User: A phenylalanine on a strand, beside a run of greasy and acidic loop residues, marks this site on BP74 N-terminal domain-containing protein. The target sequence, possibly one domain, is: MATPTRFAFTQPSSPGTEFIIELTDENTIAHARRILSGEEKNEIHVHGRIIKRTQPYNPRFSFHLDPATIRFFEIAIEVCDANMVYVEDHLDEAGGAFLPGGHWCPWDSKLTREVT

The starting minibinder is: QRERERERYREEMLEEFEKLVEELKEEIRKNGFDEEDIDFLEDILQSIEEEMENGPNEDILQFLREIYLRLKEYRRRQ

How do they meet?

Advisor: The binder's second helix runs past that phenylalanine, target F73, toward target H103 and P100. Its third helix lies along the target loop from E74 to V79. All structures and outcomes here are computed, so better and worse reflect predictions rather than measurements.

User: What do E36N, L41I and I44L do in the second helix?

Advisor: They are predicted to weaken binding. N36 gives up the salt bridge to target R71, and I41 leaves target F73, although L44 adds target I77 and V79. No single replacement can be blamed, and the start remains the working design.

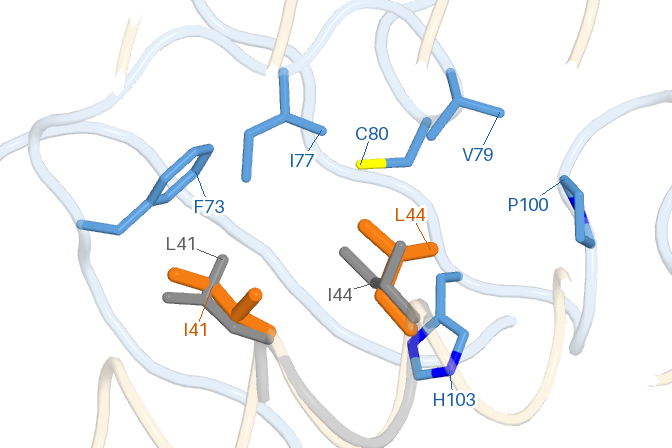
I44L and L41I near target F73, I77 and H103, with old side chains gray, new ones orange and target residues blue. These views use one predicted model apiece and draw its polar contacts as dashes; only those that persist from model to model count as bonds in the text.

User: And E36N with D37T, S47A and N54K, along the same helix?

Advisor: This round is predicted to boost binding greatly. T37 removes a negative charge near target E43, plausibly easing repulsion. A47 loses a hydrogen bond to target H103 but stays against target P100, a nonpolar ring suited to a methyl group. N36 and K54 make only glancing contact, while binder F40 and I44 gain target C80. All four replacements enter the working design.

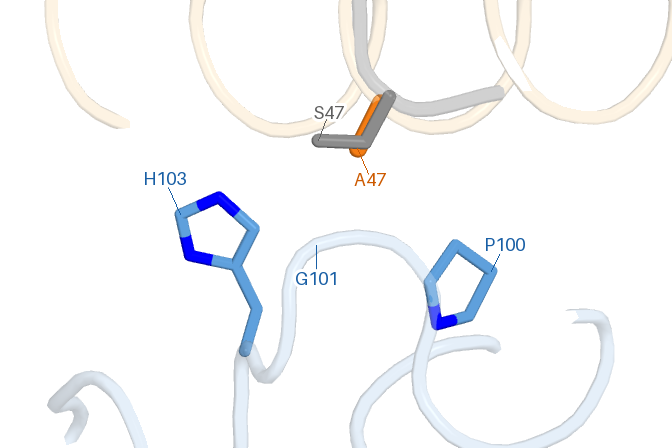
S47A beside target P100, G101 and H103.

User: What about F40Y, I44S and A47Q, mid-helix?

Advisor: Binding is predicted to weaken sharply, and no reliable complex emerges. F40 and I44 ordinarily cover a largely nonpolar patch including target F73, I77 and C80. Polar groups may be costly to bury there, though that is inference. The working design stays.

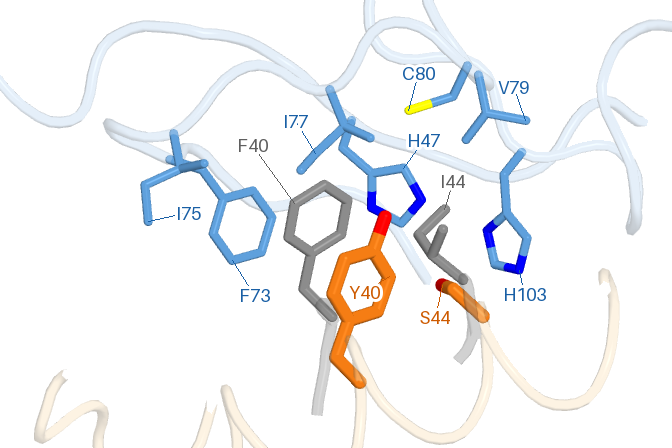
F40Y and I44S near target F73, I77 and C80, laid onto the earlier design's pose.

User: Next, E51Q in the second helix and E66A in the third?

Advisor: Predicted binding is essentially unchanged. Q51 keeps glutamate's shape and its contacts with target G96, A97 and P100, adding a backbone hydrogen bond. A66 removes a charge near target E78, but also most of the contact. Neither is kept.

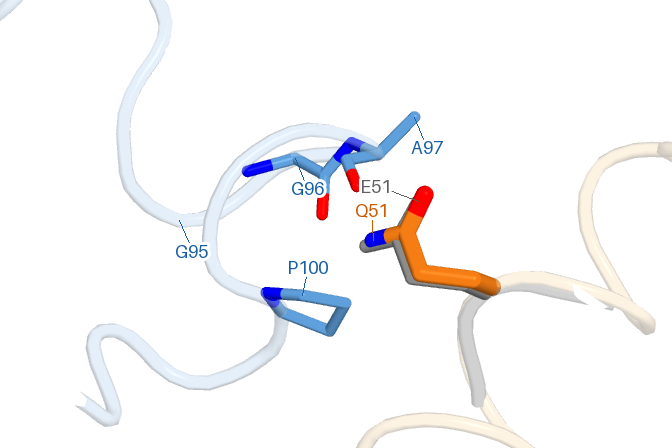
E51Q beside target G96, A97 and P100.

User: How do F40D and E66V fare?

Advisor: The pair is predicted to diminish binding. D40 forms a salt bridge with target R71 but loses target I77 and C80, while V66 still rests against target E78. The ion pair probably cannot repay the lost nonpolar packing. Both are dropped.

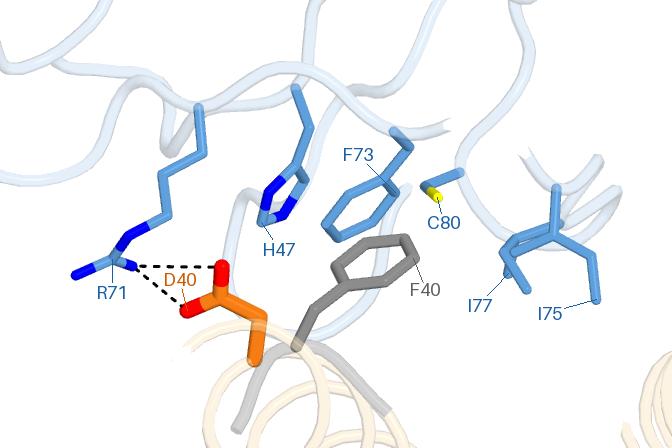
F40D among target H47, R71, F73 and I77.

User: What happens with F63R and E66R, in the third helix?

Advisor: They are predicted to weaken binding considerably. Arginine might seem a natural partner for target E78, yet both merely graze it. F63's packing against target E78 and V79 largely disappears, suggesting that the ring offers more than a nearby positive charge does. The working design stands.

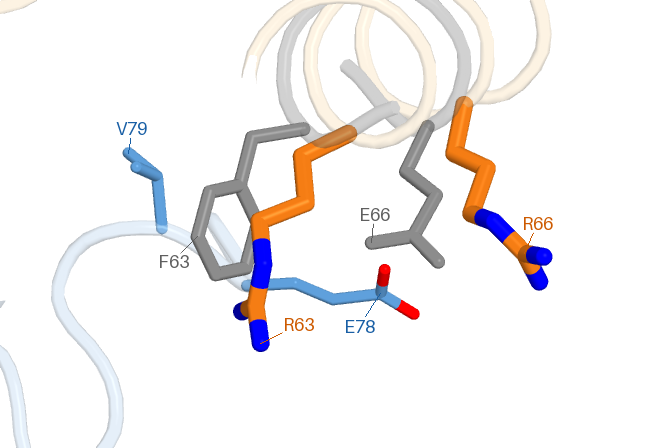
F63R and E66R beside target E78 and V79.

User: And F40M, D43K, E51K and K54L, along the second helix?

Advisor: The set is predicted to diminish binding severely, with no dependable placement of the binder. It exchanges the ring on target F73 for a flexible chain and reverses charges near target H103 and G96. These effects cannot be separated, and nothing carries forward.

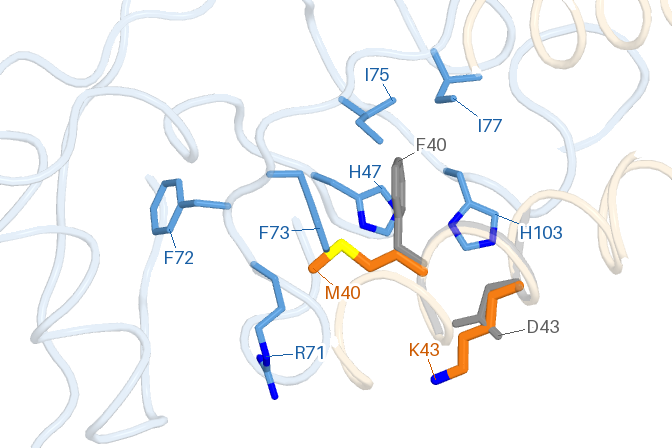
F40M and D43K near target H47, F73 and H103, laid onto the earlier design's pose.

User: What of I60L and Y74I, toward opposite ends of the third helix?

Advisor: Together they are predicted to strengthen binding, and both join the working design. L60 only brushes target A97 and P100, where isoleucine packed against A97. I74 keeps tyrosine's contact with target I75, which binder F40 and L41 now also reach. A smaller residue at 74 may let the helices settle around that isoleucine.

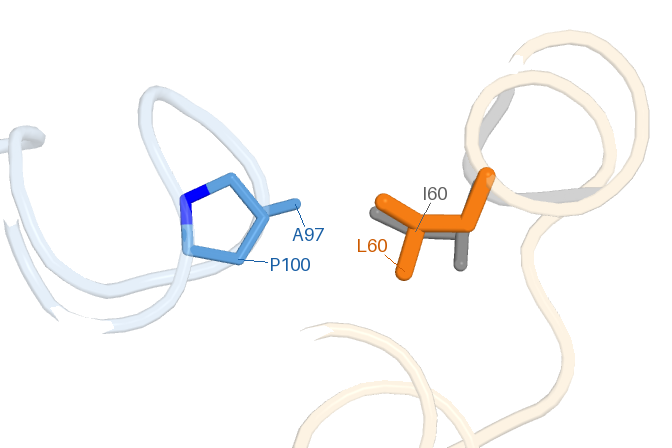
I60L near target A97 and P100.

User: How about N36Y, F40V, A47Y and F63L?

Advisor: This round is predicted to weaken binding drastically and yields no trustworthy pose. Valine may be too short to span target H47, F73 and I77, and tyrosine may crowd target P100. Leucine also replaces the ring on target V79. The cause is uncertain, and all are discarded.

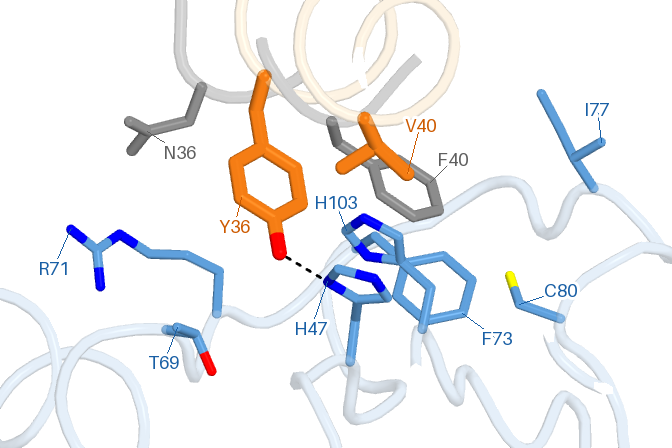
F40V and N36Y near target H47, R71 and F73.

User: What about D34A, in the loop before the second helix, with L60V and I74F?

Advisor: These are predicted to diminish binding. A34 removes a charge near target E43 and gains a backbone hydrogen bond to target E74, which looks helpful. V60 packs against target A97, and F74 stays on target I75. However, binder F40 loses that isoleucine and E51 loses target P100, perhaps outweighing the gains. None is retained.

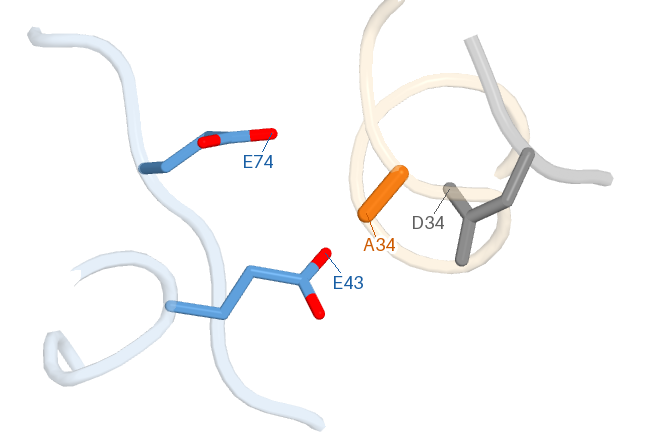
D34A beside target E43 and E74.

User: And E51D, L60K and F63Y?

Advisor: Binding is predicted to weaken markedly. The shorter D51 loses target P100 and scarcely reaches target G96. K60 lies against target A97, and Y63 keeps phenylalanine's partners, though both bring polar groups toward nonpolar surface. The contacts only partly explain so large a drop, and the working design holds.

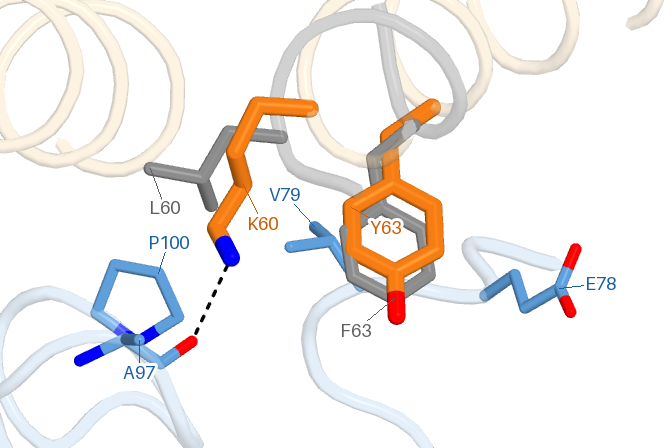
F63Y and L60K near target E78, V79, A97 and P100.

User: What do I44S, E51Q, I67L and R70G do, across both helices?

Advisor: They are predicted to diminish binding steeply, leaving the pose unresolved. Serine removes nonpolar bulk from target I77 and C80, and leucine reshapes another contact with I77. Glycine forfeits arginine's hydrogen bond to the backbone of target A76 and may loosen the helix. E51Q appeared earlier without evident harm, so suspicion falls on the others. The set is dropped.

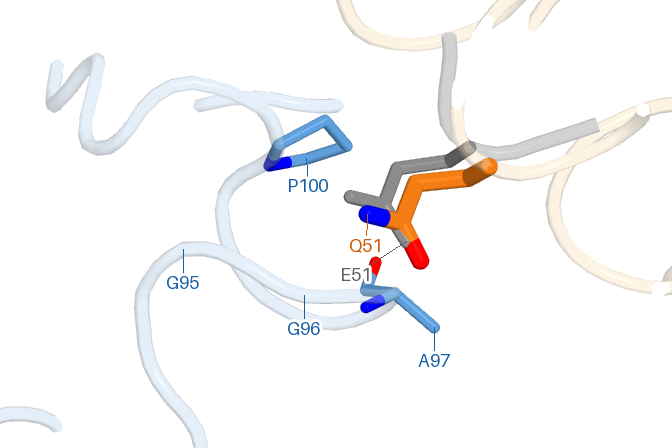
E51Q near target G95, G96, A97 and P100.

User: And L41I with I67Q?

Advisor: This pair is predicted to weaken binding substantially. I41 preserves leucine's contacts with target I75 and I77, whereas Q67 loses its hold on I77. A polar amide is a poor partner for isoleucine, making 67 the likelier cause, although L41I also featured in an earlier setback. Neither stays.

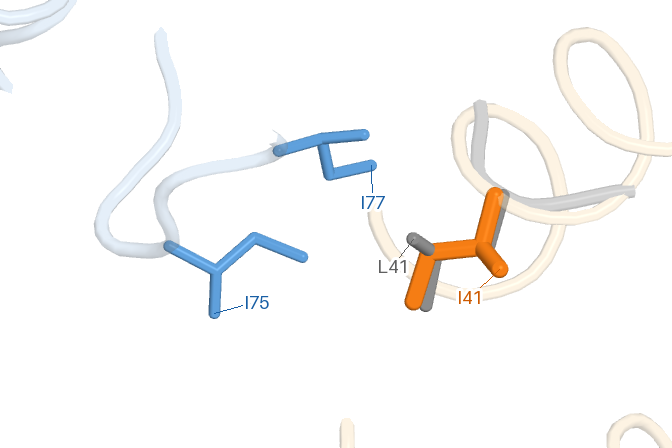
L41I beside target I75 and I77.

User: What about F40L, with K72L in the third helix?

Advisor: They are predicted to diminish binding. L40 retains target H47, F73 and I77 but loses target I75 and C80. Position 72 has no steady contact either way. Reduced coverage could matter here, but so could an indirect effect of L72. The working design is unchanged.

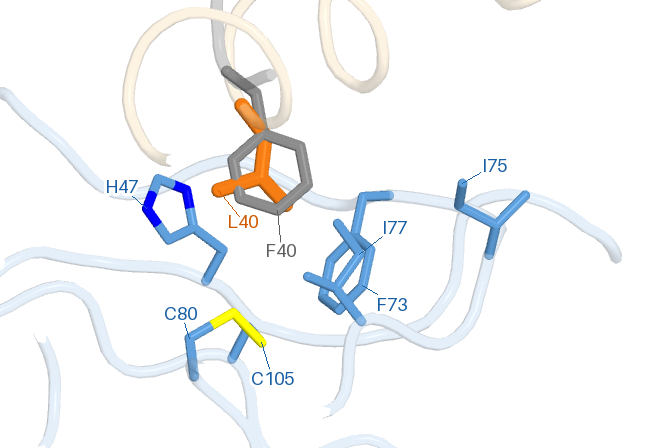
F40L among target H47, F73, I75, I77 and C80.

User: Next, I44L, with G55A between the helices and L69Q in the third?

Advisor: The round is predicted to weaken binding. L44 trades target C80 for V79, while binder F40 and L41 slip off target I75. Positions 55 and 69 make no lasting target contact before or after, but could influence the binder's fold. These are set aside.

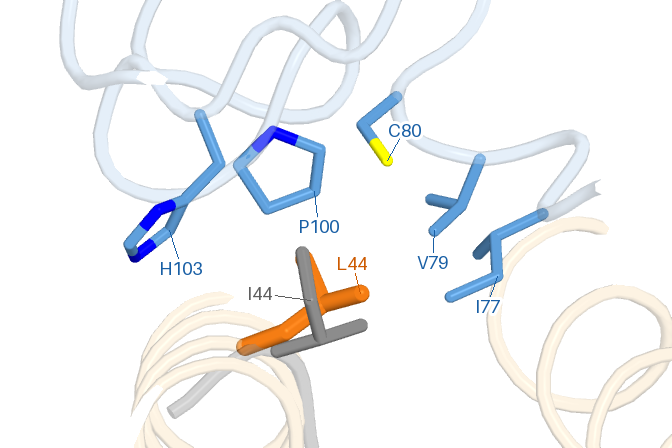
I44L among target I77, V79, C80 and H103.

User: How do D43E, E51D and R70E fare?

Advisor: They are predicted to diminish binding heavily, and no convincing complex forms. E70 cannot donate arginine's hydrogen bond to target A76 and may be repelled by target E78. The other replacements lengthen an acid near target H103 and shorten one near target G96. None is adopted.

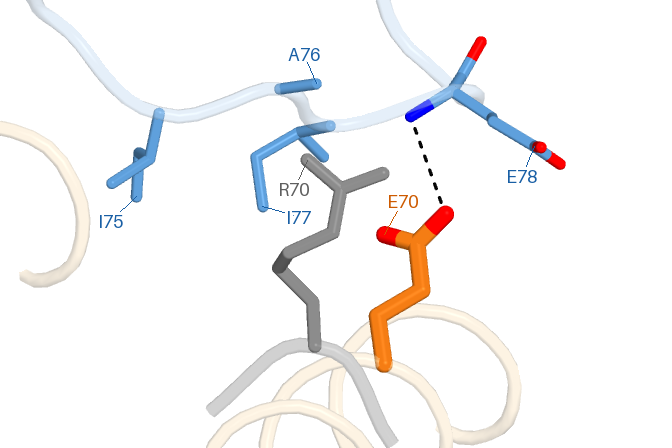
R70E near target I75, A76 and E78.

User: What about F33L and D34S in the loop, together with F40L?

Advisor: The combination is predicted to strengthen binding, and it becomes the working design. L33 packs against target E74 and I75, where phenylalanine only skimmed I75. S34 replaces a repelling charge with hydrogen bonds to target E43 and E74, and binder N36 now bonds to target E43 too. L40 sheds the same contacts as before, so the loop is the likelier source of the gain.

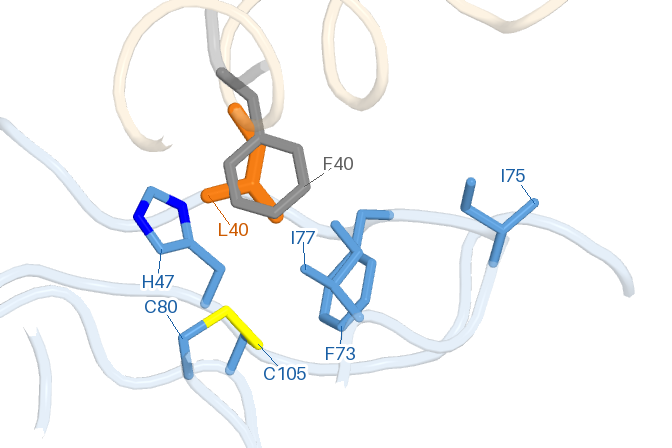
F40L near target H47, F73 and I77.

User: And I44L with R70K?

Advisor: Predicted binding holds about level. L44 adds target I77 while keeping V79, C80 and H103. K70 preserves the hydrogen bond to target A76 but loses the salt bridge with target E78. Both may be tolerated, or their effects may cancel. Neither is taken up.

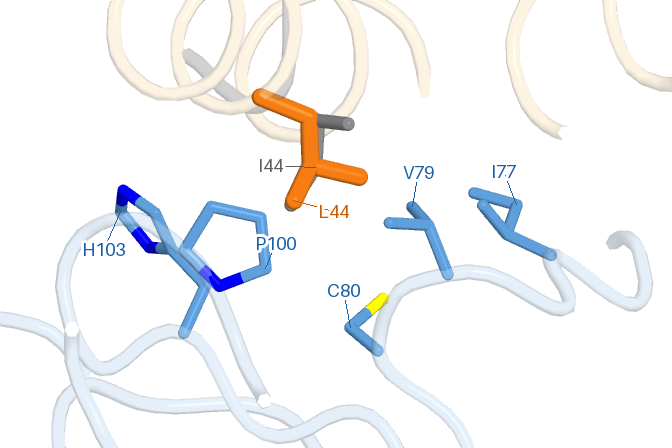
I44L beside target I77, V79, C80 and H103.

User: What do S34H, L40G, I44H and E51V do?

Advisor: They are predicted to weaken binding greatly. H34 loses serine's hydrogen bonds, and G40 has no side chain to cover target H47, F73 and I77. H44 still packs, though with a polar ring, and V51 adds target P100. Losing both the loop bonds and the central packing probably dominates. The working design stays.

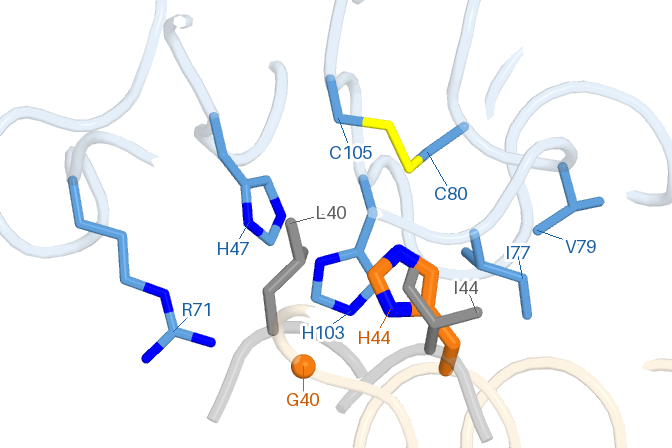
I44H and L40G near target H47, I77, C80 and H103.

User: Which design comes out best overall?

Advisor: The one carrying F33L, D34S, E36N, D37T, F40L, S47A, N54K, I60L and Y74I. It is predicted to bind far more strongly than the start, with a confidently modelled interface. Its sequence is: QRERERERYREEMLEEFEKLVEELKEEIRKNGLSENTIDLLEDILQAIEEEMEKGPNEDLLQFLREIYLRLKEIRRRQ

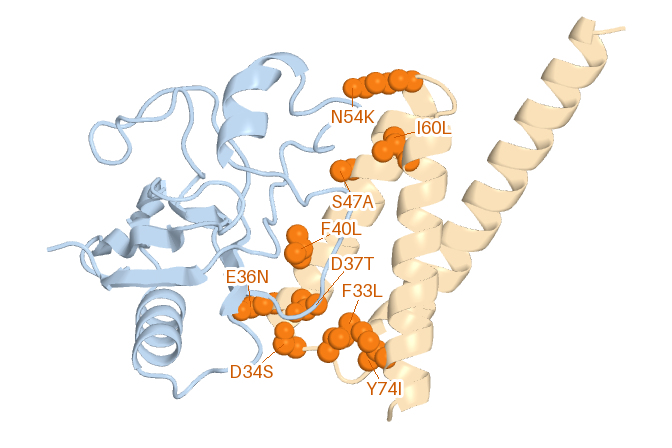
The whole final complex, with the target pale blue, the binder pale orange and side chains that differ from the start as orange spheres.

User: What does this target want from a binder?

Advisor: The predictions favor a nonpolar center: leucine or phenylalanine at binder 40 over target H47, F73 and I77, and isoleucine or possibly leucine at 44 against target V79, C80 and H103. Binder L41 and I67 cover target I77, I48 and F63 meet target V79, and L33 and I74 meet target I75. A small alanine at 47 suits target P100.

At the acidic edge formed by target E43 and E74, they favor small, neutral hydrogen bonders: binder S34, N36 and T37. Position 70 suits arginine or lysine, bonding to the backbone of target A76, and 51 suits glutamate or glutamine reaching target G96.

Because replacements came in groups, these preferences are inferences. The predictions argue against acids facing the target's glutamates, bulky residues at 47, polar or tiny side chains at 40, 44 and 67, and giving up nonpolar packing in exchange for charge.